The target was a DF family (seleno)protein from an unclassified Streptomyces, and the sequence used may be only one domain of it. The site was a surface made mostly of loops, and the binder was an antibody Fv.

Target sequence: MNVEVLVIPDCPHSEPAAARVRQVLTELGLDDVEVSTRVITDQVQAERTGFTGSPTLLIDGHDPFTEPGRQAGLACRVYRTPDGFSGLPSPGQLRQALTSEPSQTRGDTRTGRVHEGKHGP

Starting Fv: VH: QVQLQESGAELVRPGASVKLSCKASGYTFTIYAMNWVKQRPGQGLEWIGNILPLSGATNYNQKFKDKATLTVDKSSNTAYIQLSSPTSEDSAVYYCTRGMSVFKYWGQGTTLTVSA VL: DIQLTQSPALMSASPGEKVTMTCSASSSVVFIYWYQQKPRSSPKPWIYLPPGPISGVPARFSGSGSGTSYSLTISSMEAEDAATYYCQQSSSLTRTFGGGTKLELK

The two are predicted to dock like this:
Amino acid sequence: MNVEVLVIPDCPHSEPAAARVRQVLTELGLDDVEVSTRVITDQVQAERTGFTGSPTLLIDGHDPFTEPGRQAGLACRVYRTPDGFSGLPSPGQLRQALTSEPSQTRGDTRTGRVHEGKHGP
Amino acid sequence: QVQLQESGAELVRPGASVKLSCKASGYTFTIYAMNWVKQRPGQGLEWIGNILPLSGATNYNQKFKDKATLTVDKSSNTAYIQLSSPTSEDSAVYYCTRGMSVFKYWGQGTTLTVSA
Amino acid sequence: DIQLTQSPALMSASPGEKVTMTCSASSSVVFIYWYQQKPRSSPKPWIYLPPGPISGVPARFSGSGSGTSYSLTISSMEAEDAATYYCQQSSSLTRTFGGGTKLELK
């Protein structure tokens, strides 16, 4: 598993995002997973990496929090969390993302996963 | 030490295009967006736009899209704002400021006066 | 574009008074950056929300809010706090400032 945290320069969430990801990895017993930070400095780089705002999390090159209609760009990213809008995914959202299979379309098909505690509203 | 040195005060007649400069030092110029901010006497701050120096990509406040053109010269670490067809409404202090999210470093400001 | 509305536009306070000013966003943002500007000077970064005042800002300054509603509070006004305060957002490609709150010493 490869985890990257993509940020713009001067992002106040750069270190807190990486720290939260590492904390969740430790809670999952995945202490061997390295978390890297990559700084996105221009629009071409944002488009190439699928960066839709700071921070963006890539798990094996894939953004688990993709939203329809979001454009690649150098701005702060707003996450919809159970506690309201935030600049970071919640720990529960990160746990779900780090334990889920990559490449599956989540928004269109429910799989009946109940034990991990992630249900629709 | 990060420094943003702006060009000196300008006095221009209406319609005479003007180009203001902001020379950056103390950091890698291509990493951070350069922003331009307008402040009329006794008025608030208006974000004009920014430029990403590596690609030259720009984002403009719609209000200034037909007024301002942002460019950079990477070889001299200098950002520019060009104001087309200046009017008295363009008389203001123009700041350059570095930042992708927070505007941490500011130039000293350039006063532009557009005479009637 | 995200519009920021600051209120009040002008206020005054005596030394020791509590001061509160607001910044309302037309849609949700994740950071509000506050700047202090004194006459004939460039704006200075003052408060990042979250988490709060930046290093070197007096402890009497605090910020609060989330989503669309944010505030800056001075727990006890001092003469040096007289300035204009601006809020700013970078949650969209178009950055915007609030109209400012001018704080005067009474």

Residues were numbered sequentially along each chain, not by an antibody scheme. The site took in a target loop from I8 to H13, a stretch from V39 to Q45 running from strand into helix, and loop residues L74 to V78 and F85. All structures and binding outcomes here were computed, and only experiments could confirm them. The starting Fv, which could not be placed on the target with confidence, served as the first working design.

Round 1 tried heavy-chain S55Y + light-chain L93Q, and the working design was predicted to remain the better binder. The mutations put an aromatic ring into CDR-H2 and exchanged a hydrophobic CDR-L3 side chain for a polar amide. The binding mode was uncertain before and after, so no contacts could explain the decline. The variant was set aside.

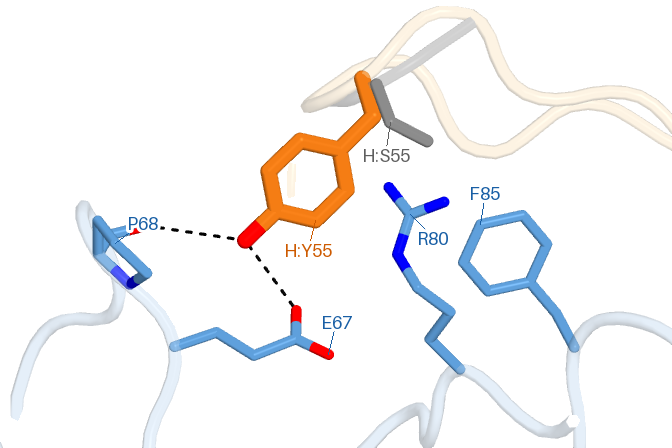
Heavy-chain S55Y near target E67, P68, R80 and F85, with the old binder laid onto the new pose, the old side chain gray, the new one orange and target residues blue. Here and below, any dashes link polar atoms that lie close in one sampled model; the text counts only contacts that most of the models share.

In round 2, heavy-chain S101N + light-chain F31W + S91L was computed to be unfavorable for binding. Each mutation enlarged a side chain, in CDR-H3, CDR-L1 and CDR-L3 respectively. The Fv still found no dependable position on the target, and none of the three was kept.

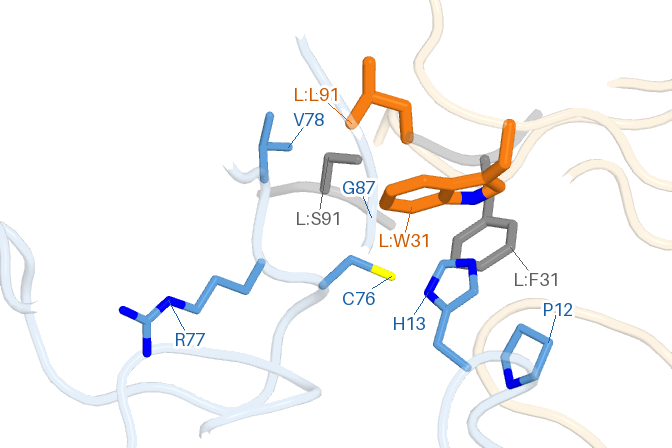
Light-chain F31W and S91L with target P12, H13, C76, R77, V78 and G87.

Carrying heavy-chain S55N + light-chain I54V + S91N in round 3, the binder was predicted to be impaired. Two serines became amides, and a CDR-L2 isoleucine was shortened. With the placement still unresolved, the loss could not be traced to any one of them, and the starting sequence stayed.

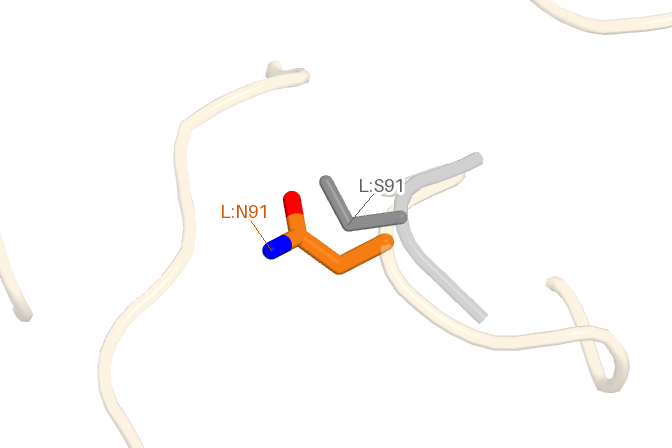
Light-chain S91N, with the old binder laid onto the new pose and no target residue near enough to draw.

In round 4, after light-chain S28E, predicted binding improved. The Fv now took up a defined position, with the new CDR-L1 glutamate lying against target F85. Its methylene groups may have offered the ring a surface that serine was too short to supply, although this contact alone hardly explained why the whole complex settled. The variant became the working design.

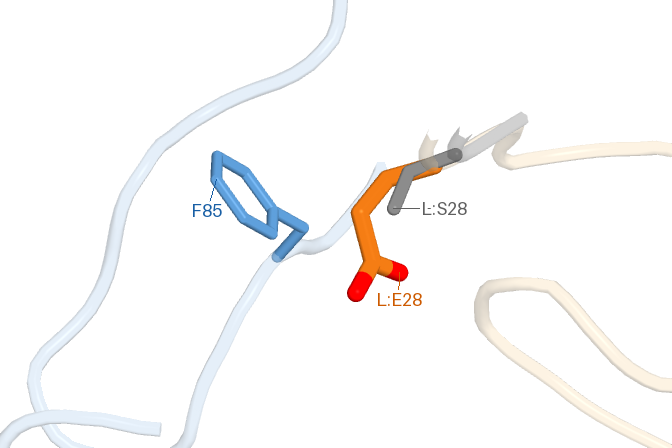
Light-chain S28E beside target F85.

Round 5 tested heavy-chain A57K + G99I, which left the working design the far better binder by prediction. Heavy-chain A57 in CDR-H2 had just grazed target Q43, and G99 in CDR-H3 had grazed target D10. With both enlarged, the complex lost its defined arrangement. There may have been no room for a long lysine or a branched isoleucine, or CDR-H3 may have needed the backbone freedom of glycine. Both mutations were dropped.

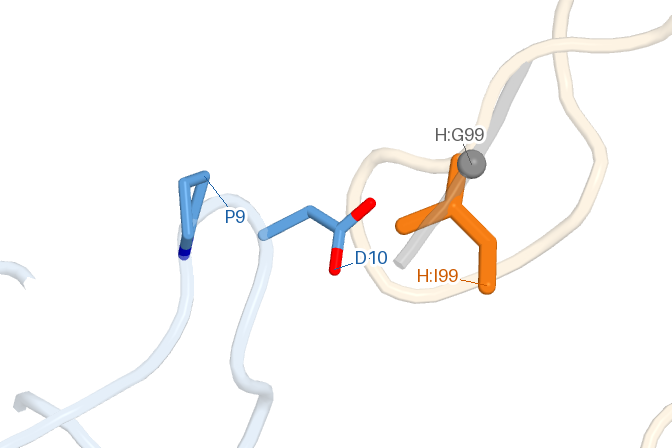
Heavy-chain G99I near target P9 and D10, with the variant laid onto the earlier pose.

In round 6, heavy-chain S101Y + light-chain S90D + S91M was modelled as strongly unfavorable. Heavy-chain S101 had hydrogen-bonded through its backbone to target D10. Light-chain S90 had formed a main-chain hydrogen bond with the backbone of target C76, while S91 brushed target A75, C76 and V78. The variant could no longer be placed reliably and was discarded. Backbone hydrogen bonds require a close approach, which the added bulk or charge may have prevented.

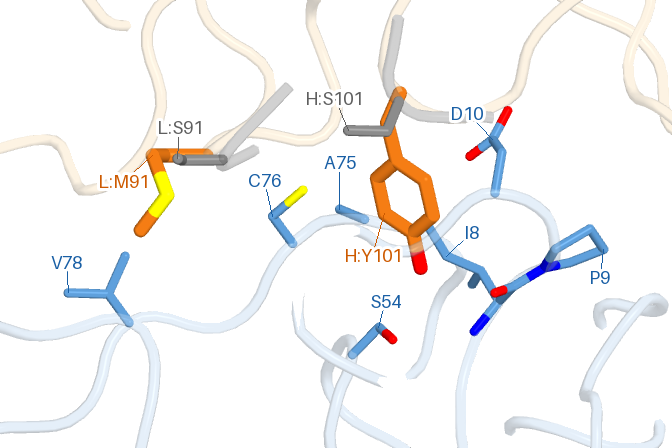
Heavy-chain S101Y and light-chain S91M near target I8, P9, D10, A75, C76 and V78, with the variant laid onto the earlier pose.

With light-chain S91R + L93I in round 7, the binder was predicted to be severely impaired. In CDR-L3, S91 had lightly touched target A75, C76 and V78, and L93 had rested against target G73. No trustworthy binding mode survived. A long, charged arginine plausibly suited that largely nonpolar patch poorly, but isoleucine also moved a branch closer to the backbone, and the effects were not separated. The working design stood.

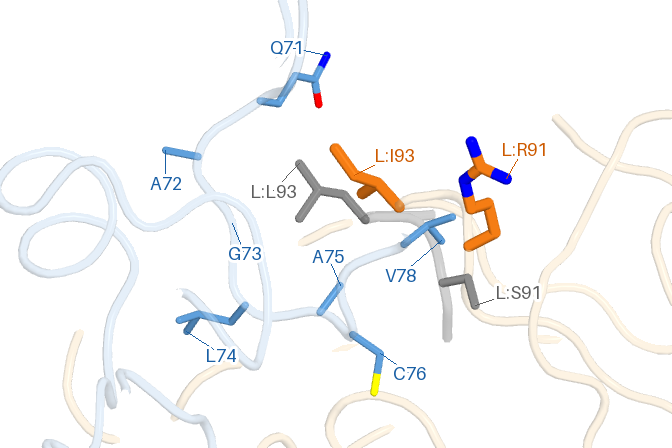
Light-chain S91R and L93I with target Q71 to C76 and V78.

After heavy-chain A33F + L52Y + M100S in round 8, computed binding improved. A33 in CDR-H1 had made no lasting contact, whereas phenylalanine reached target P9 and T41. At position 52 in CDR-H2, leucine had lain against target D42 and L74, and tyrosine lay against T41 instead. M100 in CDR-H3 had covered target I8, P9, D10 and L74, with a backbone hydrogen bond to D10. Serine kept the I8 contact and hydrogen-bonded to the backbone of P9.

Elsewhere, heavy-chain R98 gained a salt bridge with target D10, and light-chain F31 met target G87. Heavy-chain I31 and Y32 left target P9, and heavy-chain S55 lost a hydrogen bond to target D42. Shrinking the methionine may have made space for the phenylalanine ring against the proline, but the gain belonged to the set. All three mutations were carried forward.

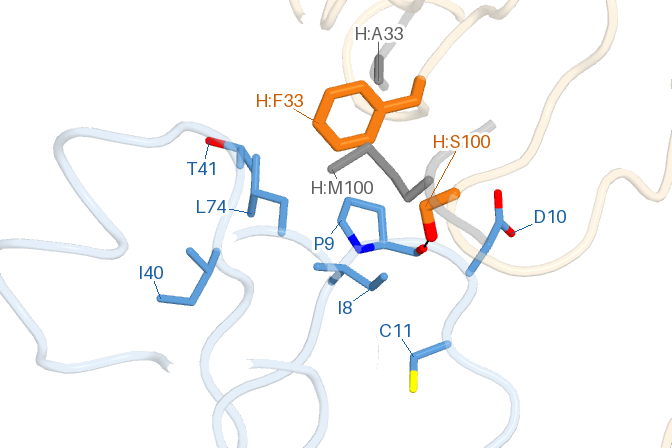
Heavy-chain A33F and M100S with target I8, P9, D10, C11, I40, T41 and L74.

Round 9 introduced light-chain E28D, and the variant was predicted to roughly match the working design. Aspartate touched target F85 as glutamate had, suggesting that the exact length of this acidic side chain mattered little. Glutamate was retained.

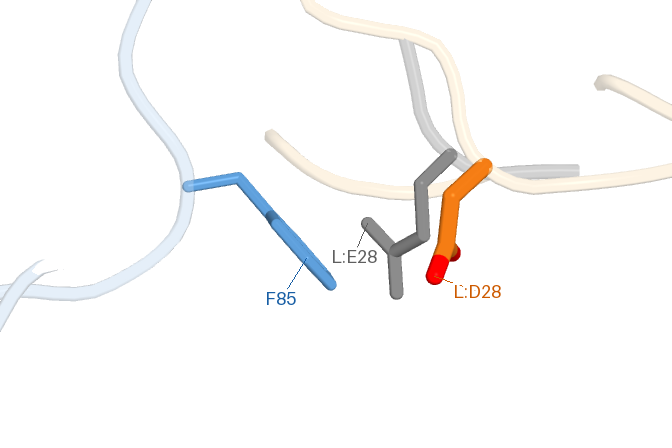
Light-chain E28D beside target F85.

In round 10, light-chain S90P was computed to be about neutral for binding. Proline preserved the main-chain hydrogen bond with target C76 and added a packing contact there. Since proline has no amide hydrogen, the bond presumably used its carbonyl, and the serine hydroxyl appeared dispensable. The extra contact brought no clear benefit, so serine stayed.

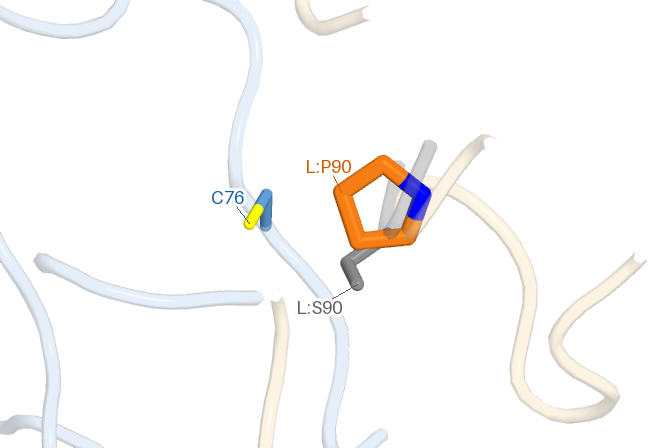
Light-chain S90P beside target C76.

Carrying heavy-chain Y32F + light-chain Y33E + L93Y in round 11, the binder was essentially unchanged in predicted binding. Heavy-chain position 32 stayed against target D10 without its hydroxyl. Light-chain Y33 had only skimmed target P12 and C76, and glutamate made no persistent contact. Light-chain position 93 traded target G73 and L74 for Q43, while light-chain F31 moved from target G87 to P12. Small gains and losses may have cancelled, and the set was not adopted.

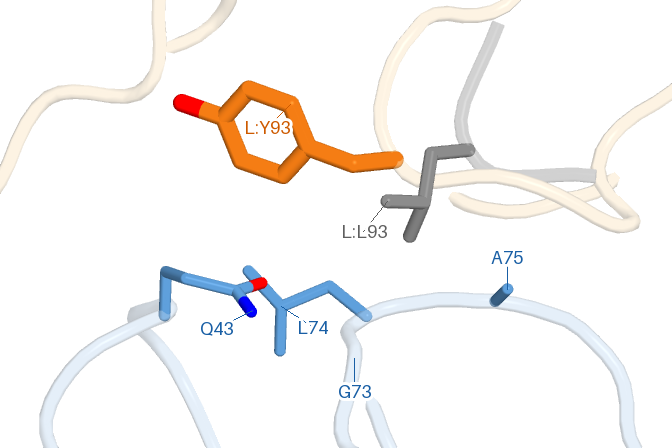
Light-chain L93Y with target Q43, G73, L74 and A75.

In round 12, following heavy-chain S55D + light-chain G52Y + S91N, modelled binding improved. Neither heavy-chain S55 nor light-chain G52 had been holding the target. The new CDR-H2 aspartate sat against target T41 and hydrogen-bonded to it, a natural pairing for a carboxylate and a threonine. The new CDR-L2 tyrosine lay against target P12 and H13, whose rings suit an aromatic partner. Light-chain N91 gave up the faint contacts serine had made with target A75, C76 and V78.

The Fv also shifted. Heavy-chain Y32, F33 and Y52 gained target P9, I8 and V39 respectively, while light-chain E28, V30 and F31 released target F85, S86 and G87. The contacts pointed to the aspartate and tyrosine as likely contributors, though neither was tested alone. This variant became the working design.

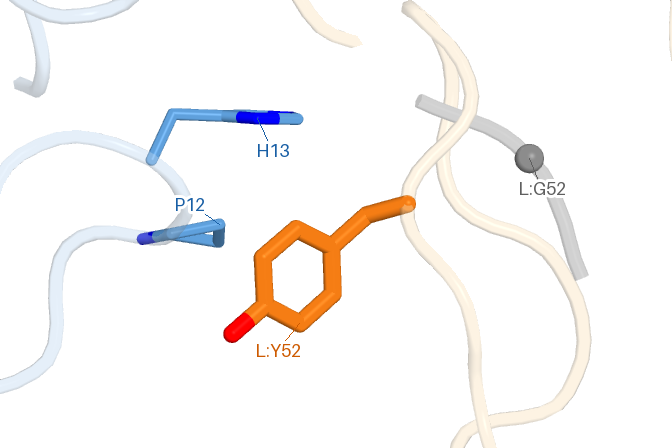
Light-chain G52Y with target P12 and H13, the old binder laid onto the new pose.

Round 13 tried heavy-chain F33Y + D55K + light-chain S90D, and the working design was predicted to bind far better. Heavy-chain F33 had nestled against target I8, P9 and T41, D55 had hydrogen-bonded to T41, and light-chain S90 had grazed target A75. The variant's placement became unreliable. A hydroxyl in a mostly nonpolar contact, a charge reversal beside target T41 or a new charge in CDR-L3 could each have been responsible. S90D had also featured in the large loss of round 6, again in company. Nothing was kept.

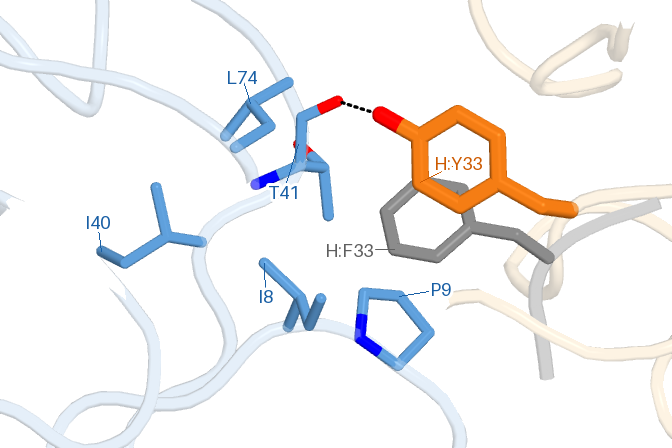
Heavy-chain F33Y with target I8, P9, I40, T41 and L74.

In round 14, heavy-chain Y52L + S100H + light-chain L93Y was predicted to be unfavorable. Heavy-chain Y52 had covered target V39 and T41, but leucine only brushed target L74. Heavy-chain H100 touched target I8 and A75 without serine's hydrogen bond to the P9 backbone. Light-chain position 93 lost its hold on target Q43 and L74.

As the Fv moved, heavy-chain F33 came away from target I8, P9 and T41. New contacts of heavy-chain I31 with target T41, heavy-chain K104 with target D10 and light-chain V30 with target F85 apparently did not compensate. Because L93Y had been part of a neutral set in round 11, the heavy-chain mutations seemed likelier causes, though the pose had changed since then. The variant was set aside.

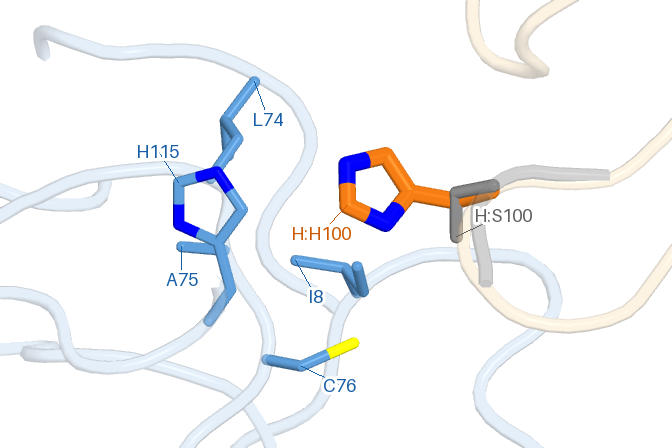
Heavy-chain S100H with target I8, L74, A75, C76 and H115, the old binder laid onto the new pose.

With light-chain E28S + S90G in round 15, the binder was improved in computed binding. Position 28 had lost its target contact in round 12, and the restored serine made none either. Glycine at position 90 lightly touched target L74 and A75, where serine had touched only A75. These small differences did not explain the gain, although glycine may have let CDR-L3 relax. Both mutations were carried forward.

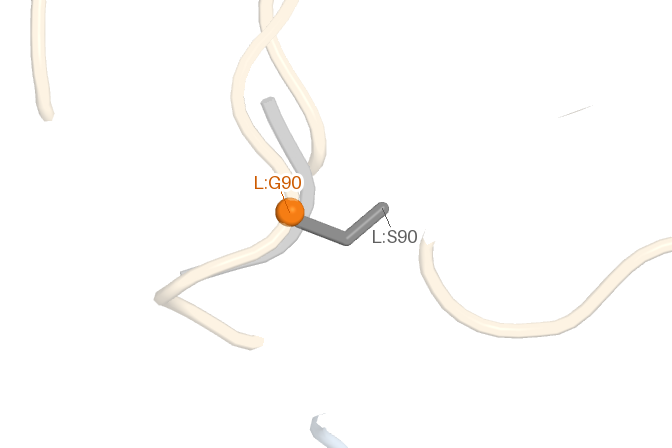
Light-chain S90G, with no target residue near enough to draw.

In round 16, after heavy-chain N59F + light-chain P51D, predicted binding deteriorated sharply. Heavy-chain N59 in CDR-H2 had hydrogen-bonded to the backbone of target T41 and Q43 while lying against D42 and L74. Phenylalanine, which lacks the amide for such bonds, made no stable contact. Light-chain P51 in CDR-L2 had skimmed target H13, and aspartate lost that touch. The Fv shifted, separating heavy-chain F33 from target I8 and Y52 from target V39, and breaking the hydrogen bond between heavy-chain D55 and target T41. Loss of the asparagine seemed the likelier cause, but removing proline could also have reshaped CDR-L2. The variant was dropped.

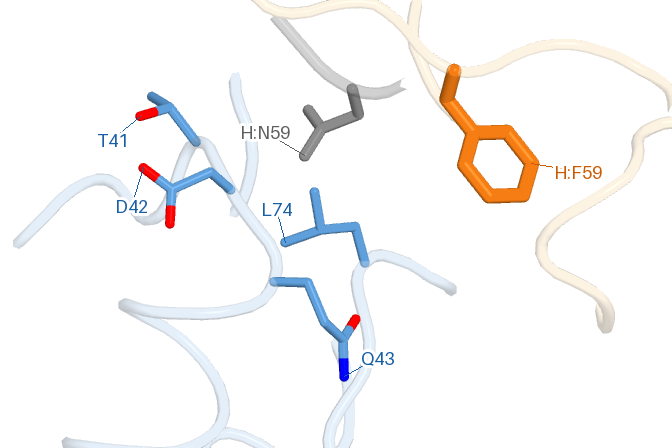
Heavy-chain N59F with target T41, D42, Q43 and L74.

The best design overall was that of round 15, predicted to bind far better than the start and with a confidently modelled interface. It carried heavy-chain A33F + L52Y + S55D + M100S and light-chain G52Y + S90G + S91N.

Final Fv: VH: QVQLQESGAELVRPGASVKLSCKASGYTFTIYFMNWVKQRPGQGLEWIGNIYPLDGATNYNQKFKDKATLTVDKSSNTAYIQLSSPTSEDSAVYYCTRGSSVFKYWGQGTTLTVSA VL: DIQLTQSPALMSASPGEKVTMTCSASSSVVFIYWYQQKPRSSPKPWIYLPPYPISGVPARFSGSGSGTSYSLTISSMEAEDAATYYCQQGNSLTRTFGGGTKLELK

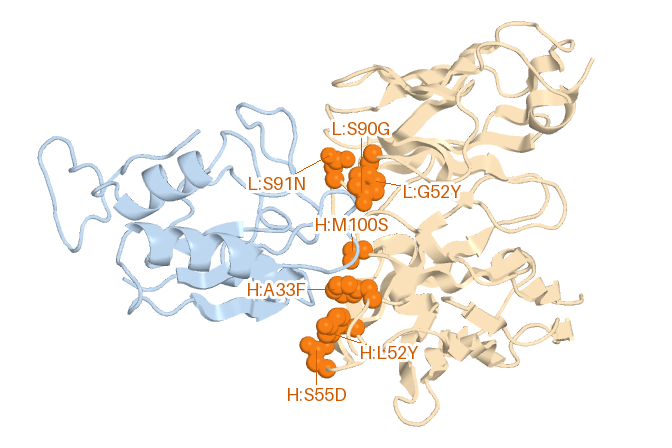
The final complex, with the target pale blue, the binder pale orange and side chains that differ from the start shown as orange spheres.

The predictions favored aromatic side chains along the target's I8 to H13 loop: heavy-chain Y32 against P9 and D10, heavy-chain F33 against I8 and P9, and light-chain Y33, Y48 and Y52 around P12. Heavy-chain R98 supplied a positive charge for target D10, and the small heavy-chain S100 bonded to the target P9 backbone. Around target T41, they favored an aromatic at heavy-chain 52 and short hydrogen-bonding side chains, D55 and N59. Along target L74 to V78, light-chain L93 and F31 provided nonpolar cover, while heavy-chain S101 and light-chain R95 bonded to the backbone of target C76 and L74 respectively. Contact with target F85 was dispensable in the final pose.

Most gains and losses came in groups, so the warnings applied to combinations. The predictions disfavored sets that put bulk at heavy-chain 57, 99 or 101, placed charge at light-chain 90 or 91, or disturbed heavy-chain F33, Y52, D55, S100 or N59. Overall, they favored rings against the target's prolines, compact polar groups at its exposed backbone, and small residues where the loops came close.